Client: The target is an archaeal sigma 54 modulation protein/ribosomal protein S30EA, possibly just one domain: MGKVNQKEFIKFVGIKEEDSFERSQAIAEGEKTFLKLKPIIKSETNLKVHVKAFEVEGRRKKYSVTSMLRSPDHFFEAKSEKWAFLEAVRDSLKTLELTVKRKMKR

The starting binder is a nanobody: QVQLVESGGGLVRPGGSLRLSCAASGSSVSDLSMGWYRQAPGKQRELVARILLNGDTIYADSVKGRFTISRDNAKNAVYLQMNSLKPEDTAVYYCNAFSYGVNDGEYWGQGTQVTVSS

The two are predicted to dock like this:
Amino acid sequence: MGKVNQKEFIKFVGIKEEDSFERSQAIAEGEKTFLKLKPIIKSETNLKVHVKAFEVEGRRKKYSVTSMLRSPDHFFEAKSEKWAFLEAVRDSLKTLELTVKRKMKR
Amino acid sequence: QVQLVESGGGLVRPGGSLRLSCAASGSSVSDLSMGWYRQAPGKQRELVARILLNGDTIYADSVKGRFTISRDNAKNAVYLQMNSLKPEDTAVYYCNAFSYGVNDGEYWGQGTQVTVSS
Repeated sequence: MGKVNQKEFIKFVGIKEEDSFERSQAIAEGEKTFLKLKPIIKSETNLKVHVKAFEVEGRRKKYSVTSMLRSPDHFFEAKSEKWAFLEAVRDSLKTLELTVKRKMKR
Repeated sequence: QVQLVESGGGLVRPGGSLRLSCAASGSSVSDLSMGWYRQAPGKQRELVARILLNGDTIYADSVKGRFTISRDNAKNAVYLQMNSLKPEDTAVYYCNAFSYGVNDGEYWGQGTQVTVSS
């Protein structure tokens, strides 16, 4: 079944039920963030974006997004809660980026 | 599992053009973020162009205006149109994909040689 590099990947969890256009935008944001941060880490790295949707006060959904960047020597995590799916994803990824750059002094 | 097969490499004179193709199997290209990387002898593999799931494109500065990446869902393939080729474009070109469907992960093709020489 050929070679697959499973250690350097991007995974999204919990986005299956979102609009297909919004899913593609969220994934693109994650890829852009990953491509920006990977050179900073300098080792095999993966990004996981975990989305949870939950109802608040009846019918309105709120989104909790956790973005995690993991390598053998490092683990970074950022969380965001927003009423809009893409806003939560973007905010979580931006917060992750700032955290990585601060900790790695970039 | 996703498999990627490159084709279209070859020998071309400076100023010439080539079109690389990457056929995907095991997943629809609509679930794949795909791109091209290249590696010249003695150099690190570098990003050339990438087309993201939402259709956004990313190009290395060294190829902007000369190379165009595109996706064809009907043929389940991505293409790299390379115009105004220079000797410094000589490299093995690799197709890459990130899969966000059933088989999450990163996948690479075997590579196709592009040689730009008199």

Numbering each chain sequentially, how does it sit?

Consultant: All structures and outcomes here are computed, not measured. The nanobody's CDR2 lies along a target helix, with L52, L53 and N54 covering the stretch from S24 to K32. Binder D56 forms a salt bridge with target K32, and S33 in CDR1 hydrogen-bonds to target E31. In CDR3, F98 and Y100 reach the target strand at I10, while Y107 rests on target V4.

Client: What does Y100R do in the first round? That tyrosine packs against target I10, F12, I27 and E31, and hydrogen-bonds to E31.

Consultant: It brings a large predicted loss, with no reliable pose. A flexible, charged arginine probably cannot replace a ring on this mostly hydrophobic patch.

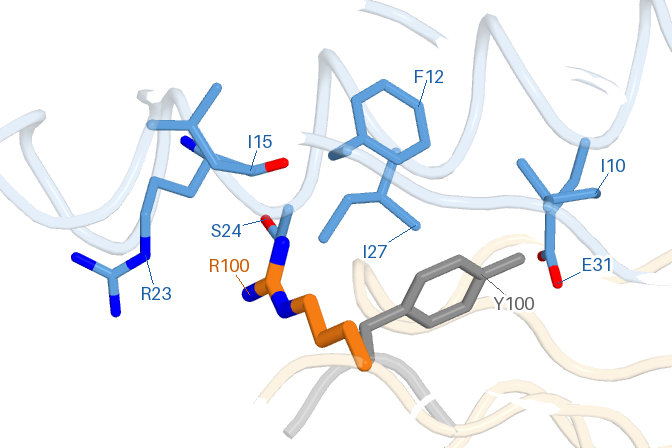
Y100R overlaid on the earlier pose near target I10, F12, I27 and E31, with the old side chain gray, the new one orange and target residues blue. The close-ups each come from a single predicted structure, whose polar contacts are dashed; the description keeps to bonds found in a majority of the models.

Client: And F98W+D104Y? In CDR3, F98 contacts target I10 and D104 grazes target K11.

Consultant: The pair is far superior by the score and becomes the current lead. W98 spans target F9, I10, E31, F34 and L35. Y104 lies against target F9 and K11 and hydrogen-bonds to the backbone of I10 and F12. Larger aromatics plausibly bury more of the strand and helix, though this round cannot divide the credit.

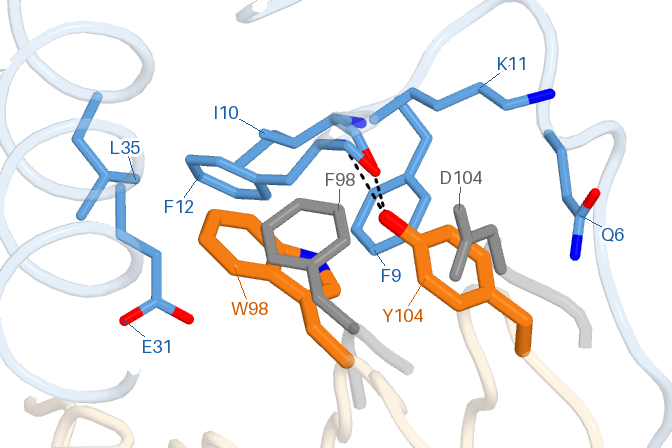
F98W+D104Y with target F9, I10, K11, F12, E31 and L35.

Client: What about S99T+Y107A? These CDR3 residues only brush target F9 and K3, respectively.

Consultant: This is expected to be a much weaker binder, and its placement is uncertain. Such light contacts don't explain that; either mutation might disturb the loop's shape.

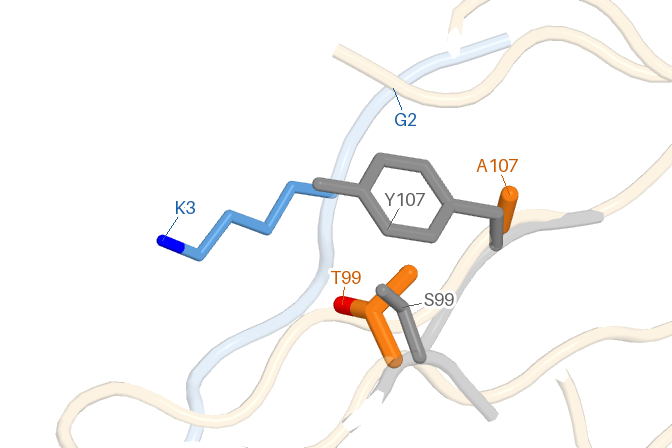
S99T+Y107A overlaid on the earlier pose near target G2 and K3.

Client: N103 in CDR3 makes no lasting target contact. How does N103G fare?

Consultant: It is a far poorer predicted binder. Glycine makes no lasting contact either, but binder W98 loses target E31 and L35, and binder N54 loses target A28. Added loop flexibility may unsettle the wider interface.

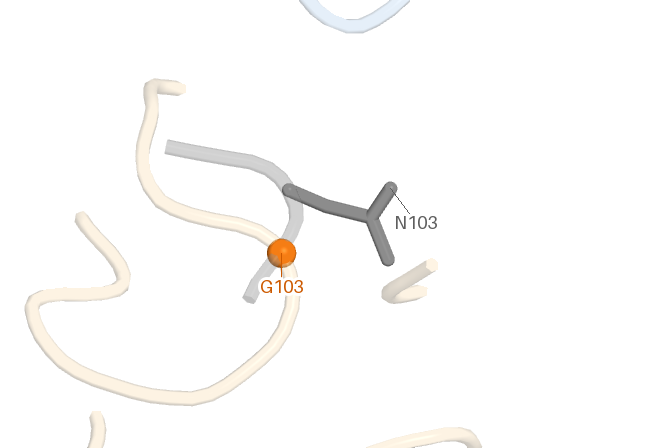
N103G, with no target residue near enough to draw.

Client: And S99D, where the serine just skims target F9?

Consultant: That gives a predicted gain and joins the current lead. Aspartate also just skims F9, and binder Y104 loses its hydrogen bond to the target's F12 backbone, so the contacts leave the gain unexplained.

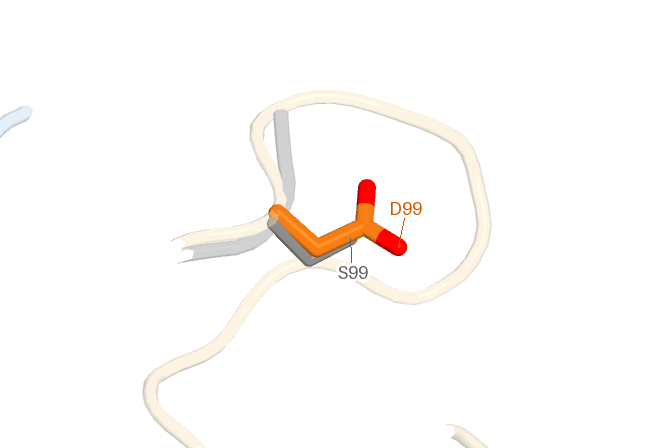
S99D, with no target residue close enough to show.

Client: What happens with W98H? The tryptophan covers target F9, I10, E31, F34 and L35.

Consultant: The variant is inferior by the score. Histidine keeps only I10, although binder R50 gains a salt bridge to target E31. The smaller, more polar ring apparently cannot span strand and helix.

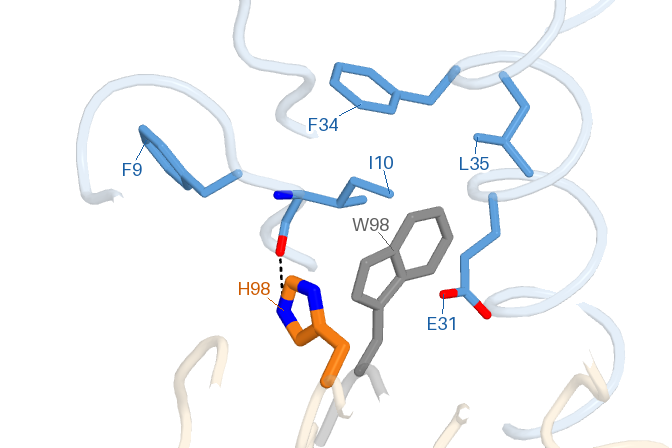
W98H with target F9, I10, E31, F34 and L35.

Client: How about Y100A? The tyrosine now touches target F9 as well as I10, F12, I27 and E31.

Consultant: The predicted loss is large, and no dependable pose emerges. A methyl group can supply neither the ring's packing nor its hydrogen bond to E31, which likely accounts for it.

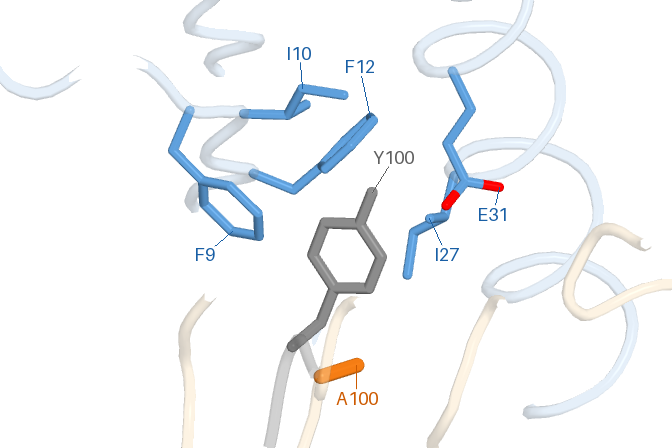
Y100A overlaid on the earlier pose beside target F9, I10, F12, I27 and E31.

Client: And Y100R on the current lead, replacing those same contacts?

Consultant: It is expected to be a much weaker binder, again without a settled pose. The added aromatics nearby do not appear to compensate for this ring.

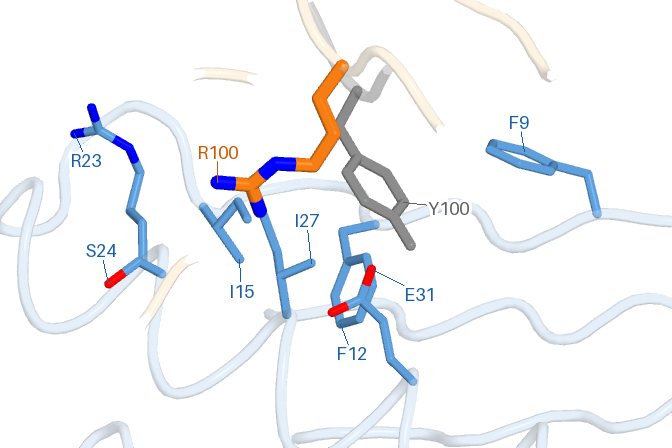
Y100R overlaid on the earlier pose near target F9, F12, I27 and E31.

Client: In CDR2, L53 sits against target S24 and I27. What does L53I do?

Consultant: It makes a better predicted binder and is carried forward. Isoleucine keeps those contacts, adds target A28 and E31, and hydrogen-bonds to E31 through its own backbone. Binder Y104 also gains packing on target I10. Branching nearer the backbone may seat CDR2 more snugly on the helix.

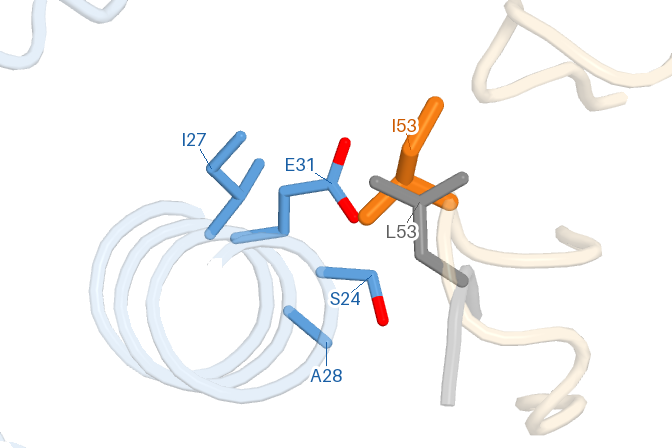
L53I with target S24, I27, A28 and E31.

Client: What of Y100E, at the tyrosine lying among target F9, I10, F12, I27 and E31?

Consultant: It is far inferior by the score, with no trustworthy pose. Glutamate lacks the ring and would put negative charge beside E31, probably compounding the lost packing.

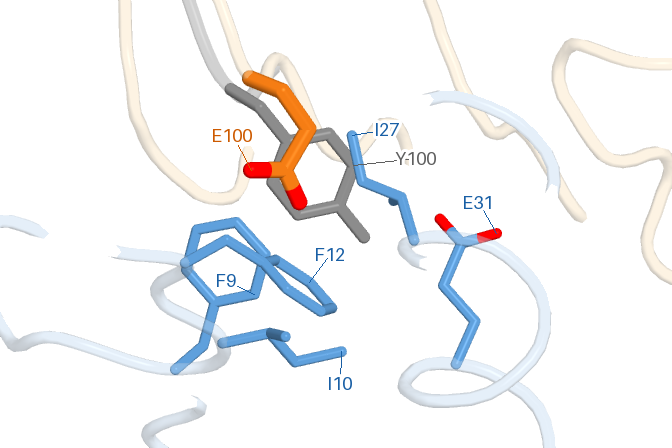
Y100E overlaid on the earlier pose by target F9, I10, F12, I27 and E31.

Client: N54 in CDR2 contacts target S24, Q25 and A28, hydrogen-bonding to Q25. How does N54G do?

Consultant: A large predicted loss follows. Glycine merely grazes A28, and binder L52 loses its hold on that residue. The asparagine seems to secure this end of the interface through both fit and polar pairing.

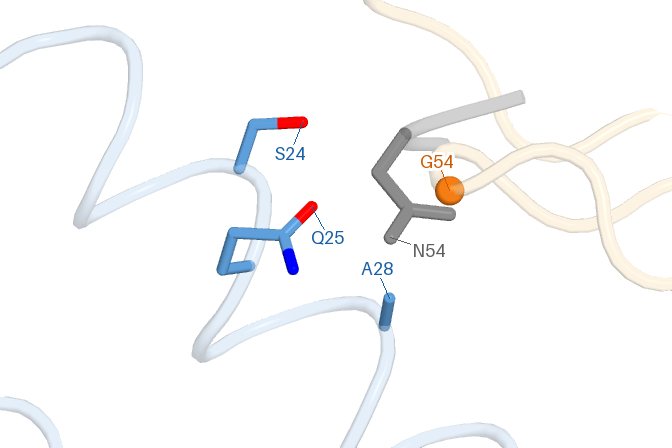
N54G with target S24, Q25 and A28.

Client: And V102L, at a CDR3 position with no persistent target contact?

Consultant: It is a poorer predicted binder. Leucine finds no steady partner, while binder I53 loses its packing on target A28 and E31 and its backbone hydrogen bond. The effect looks indirect, perhaps a shift in how the nanobody sits.

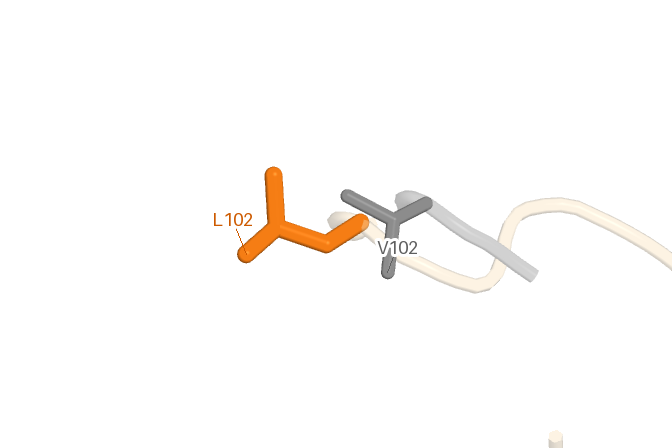
V102L, with no target residue within drawing range.

Client: What about Y107E? The tyrosine only brushes target K3.

Consultant: Expect a much weaker binder. Glutamate forms no stable pairing with K3, binder I53 loses its contacts with target A28 and E31, and binder R50 pairs with E31. The ring may support CDR3's shape, which would also fit the round containing Y107A.

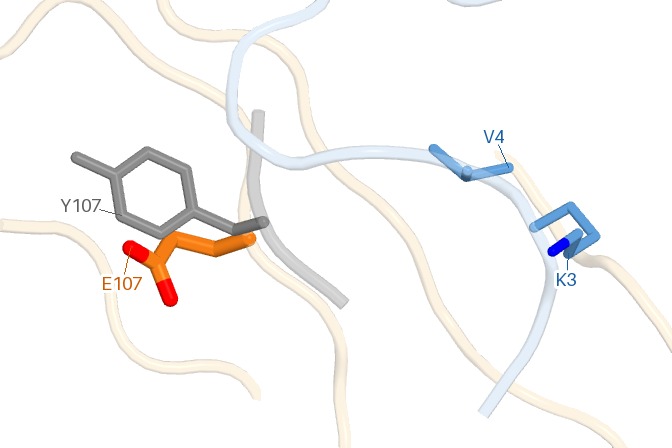
Y107E with target K3 and V4.

Client: How does N54L+W98Q fare? N54 meets target S24, Q25 and A28, and W98 covers target F9, I10, E31, F34 and L35.

Consultant: Together they are far inferior by the score, and the pose is unresolved. Leucine cannot make the hydrogen bond to Q25, and glutamine lacks a broad hydrophobic face; either could matter.

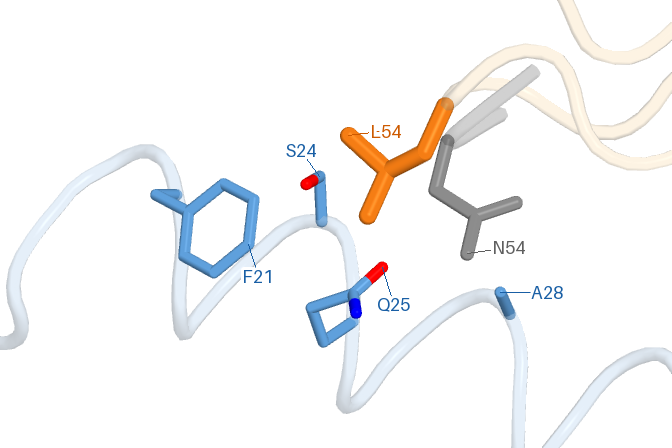
N54L overlaid on the earlier pose near target F21, S24, Q25 and A28.

Client: And W98Q alone, replacing the same tryptophan contacts?

Consultant: It gives a predicted loss, less severe than the pair's, suggesting N54L adds harm there. Glutamine holds no consistent target contact, probably being too small and polar for this patch. Binder I53 loses target A28 and E31, while binder R50 again pairs with E31.

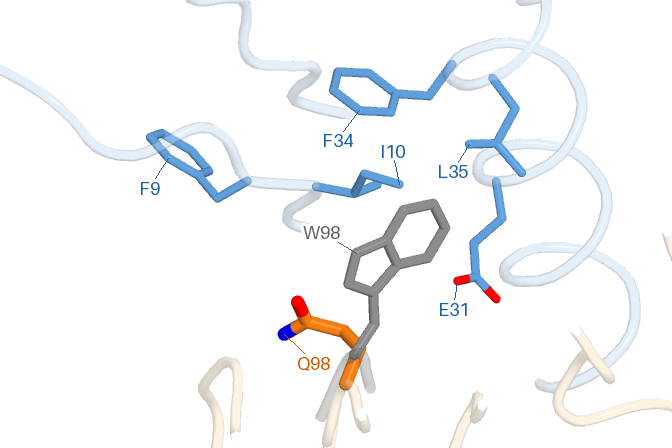
W98Q with target F9, I10, E31, F34 and L35.

Client: What about I53L+W98L? I53 touches target S24, I27, A28 and E31, and W98 reaches from target F9 and I10 to the helix.

Consultant: That is a much poorer predicted binder. L53 retains only S24 and I27, and L98 just grazes E31. Binder Y104 loses target K11, and the R50 salt bridge returns. Hydrophobicity without the right shape seems insufficient, although the pairing obscures leucine's own effect at 98.

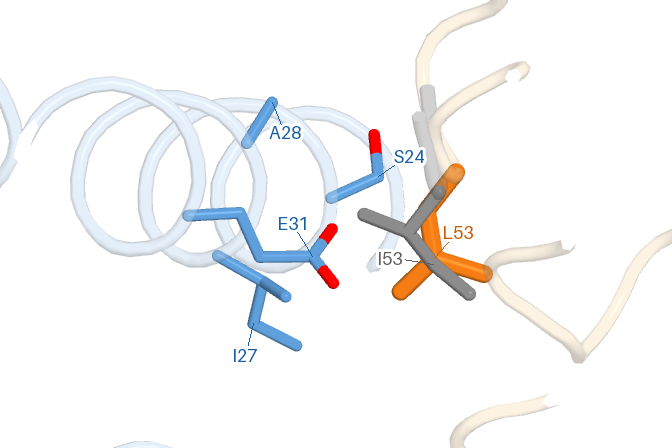
I53L with target S24, I27, A28 and E31.

Client: And W98M+Y100K? Both rings contact target F9, I10 and E31, with W98 extending to F34 and L35, and Y100 to F12 and I27.

Consultant: The result is a large predicted loss with no credible pose. Flexible chains presumably cannot reproduce the rings' flat packing surfaces, though neither mutation is isolated here.

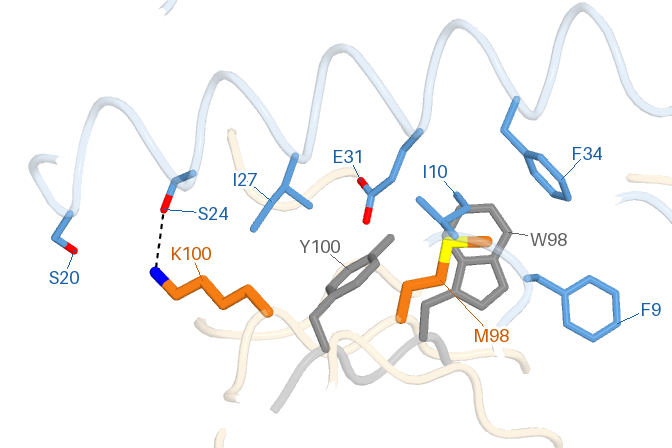
W98M+Y100K overlaid on the earlier pose near target F9, I10, I27, E31 and F34.

Client: Which design is best overall, and what does this target want?

Consultant: The best carries L53I+F98W+S99D+D104Y, has a confidently modelled interface and is far superior to the start by the score: QVQLVESGGGLVRPGGSLRLSCAASGSSVSDLSMGWYRQAPGKQRELVARILINGDTIYADSVKGRFTISRDNAKNAVYLQMNSLKPEDTAVYYCNAWDYGVNYGEYWGQGTQVTVSS

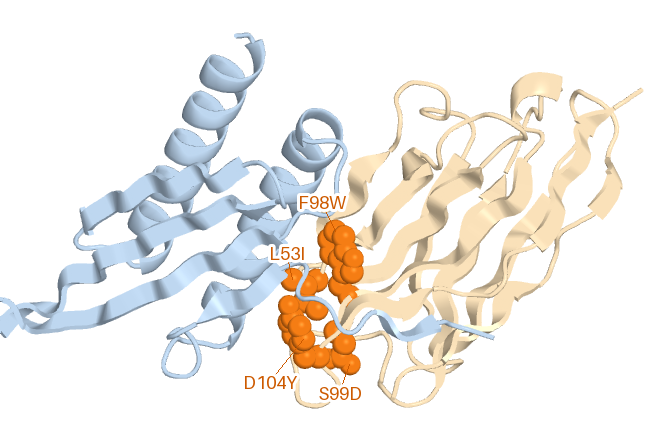
The final complex, with the target pale blue, the binder pale orange and the mutated side chains as orange spheres.

The predictions favor large CDR3 aromatics across the target's strand and helix: W98 reaching F9, I10, F34 and L35, Y100 covering F12 and I27 while hydrogen-bonding to E31, and Y104 along F9 to K11. In CDR2, they favor branched I53 against the helix and polar N54 paired with target Q25. The binder's S33 and D56 retain polar links to target E31 and K32, though neither is tested.

They disfavor smaller or non-aromatic replacements for W98 and Y100, and glycine or probably leucine at 54. A salt bridge from binder R50 to target E31 does not make up for lost packing. Even with little target contact, the binder's D99, V102, N103 and Y107 are worth keeping, possibly because they shape the loop that presents the rings.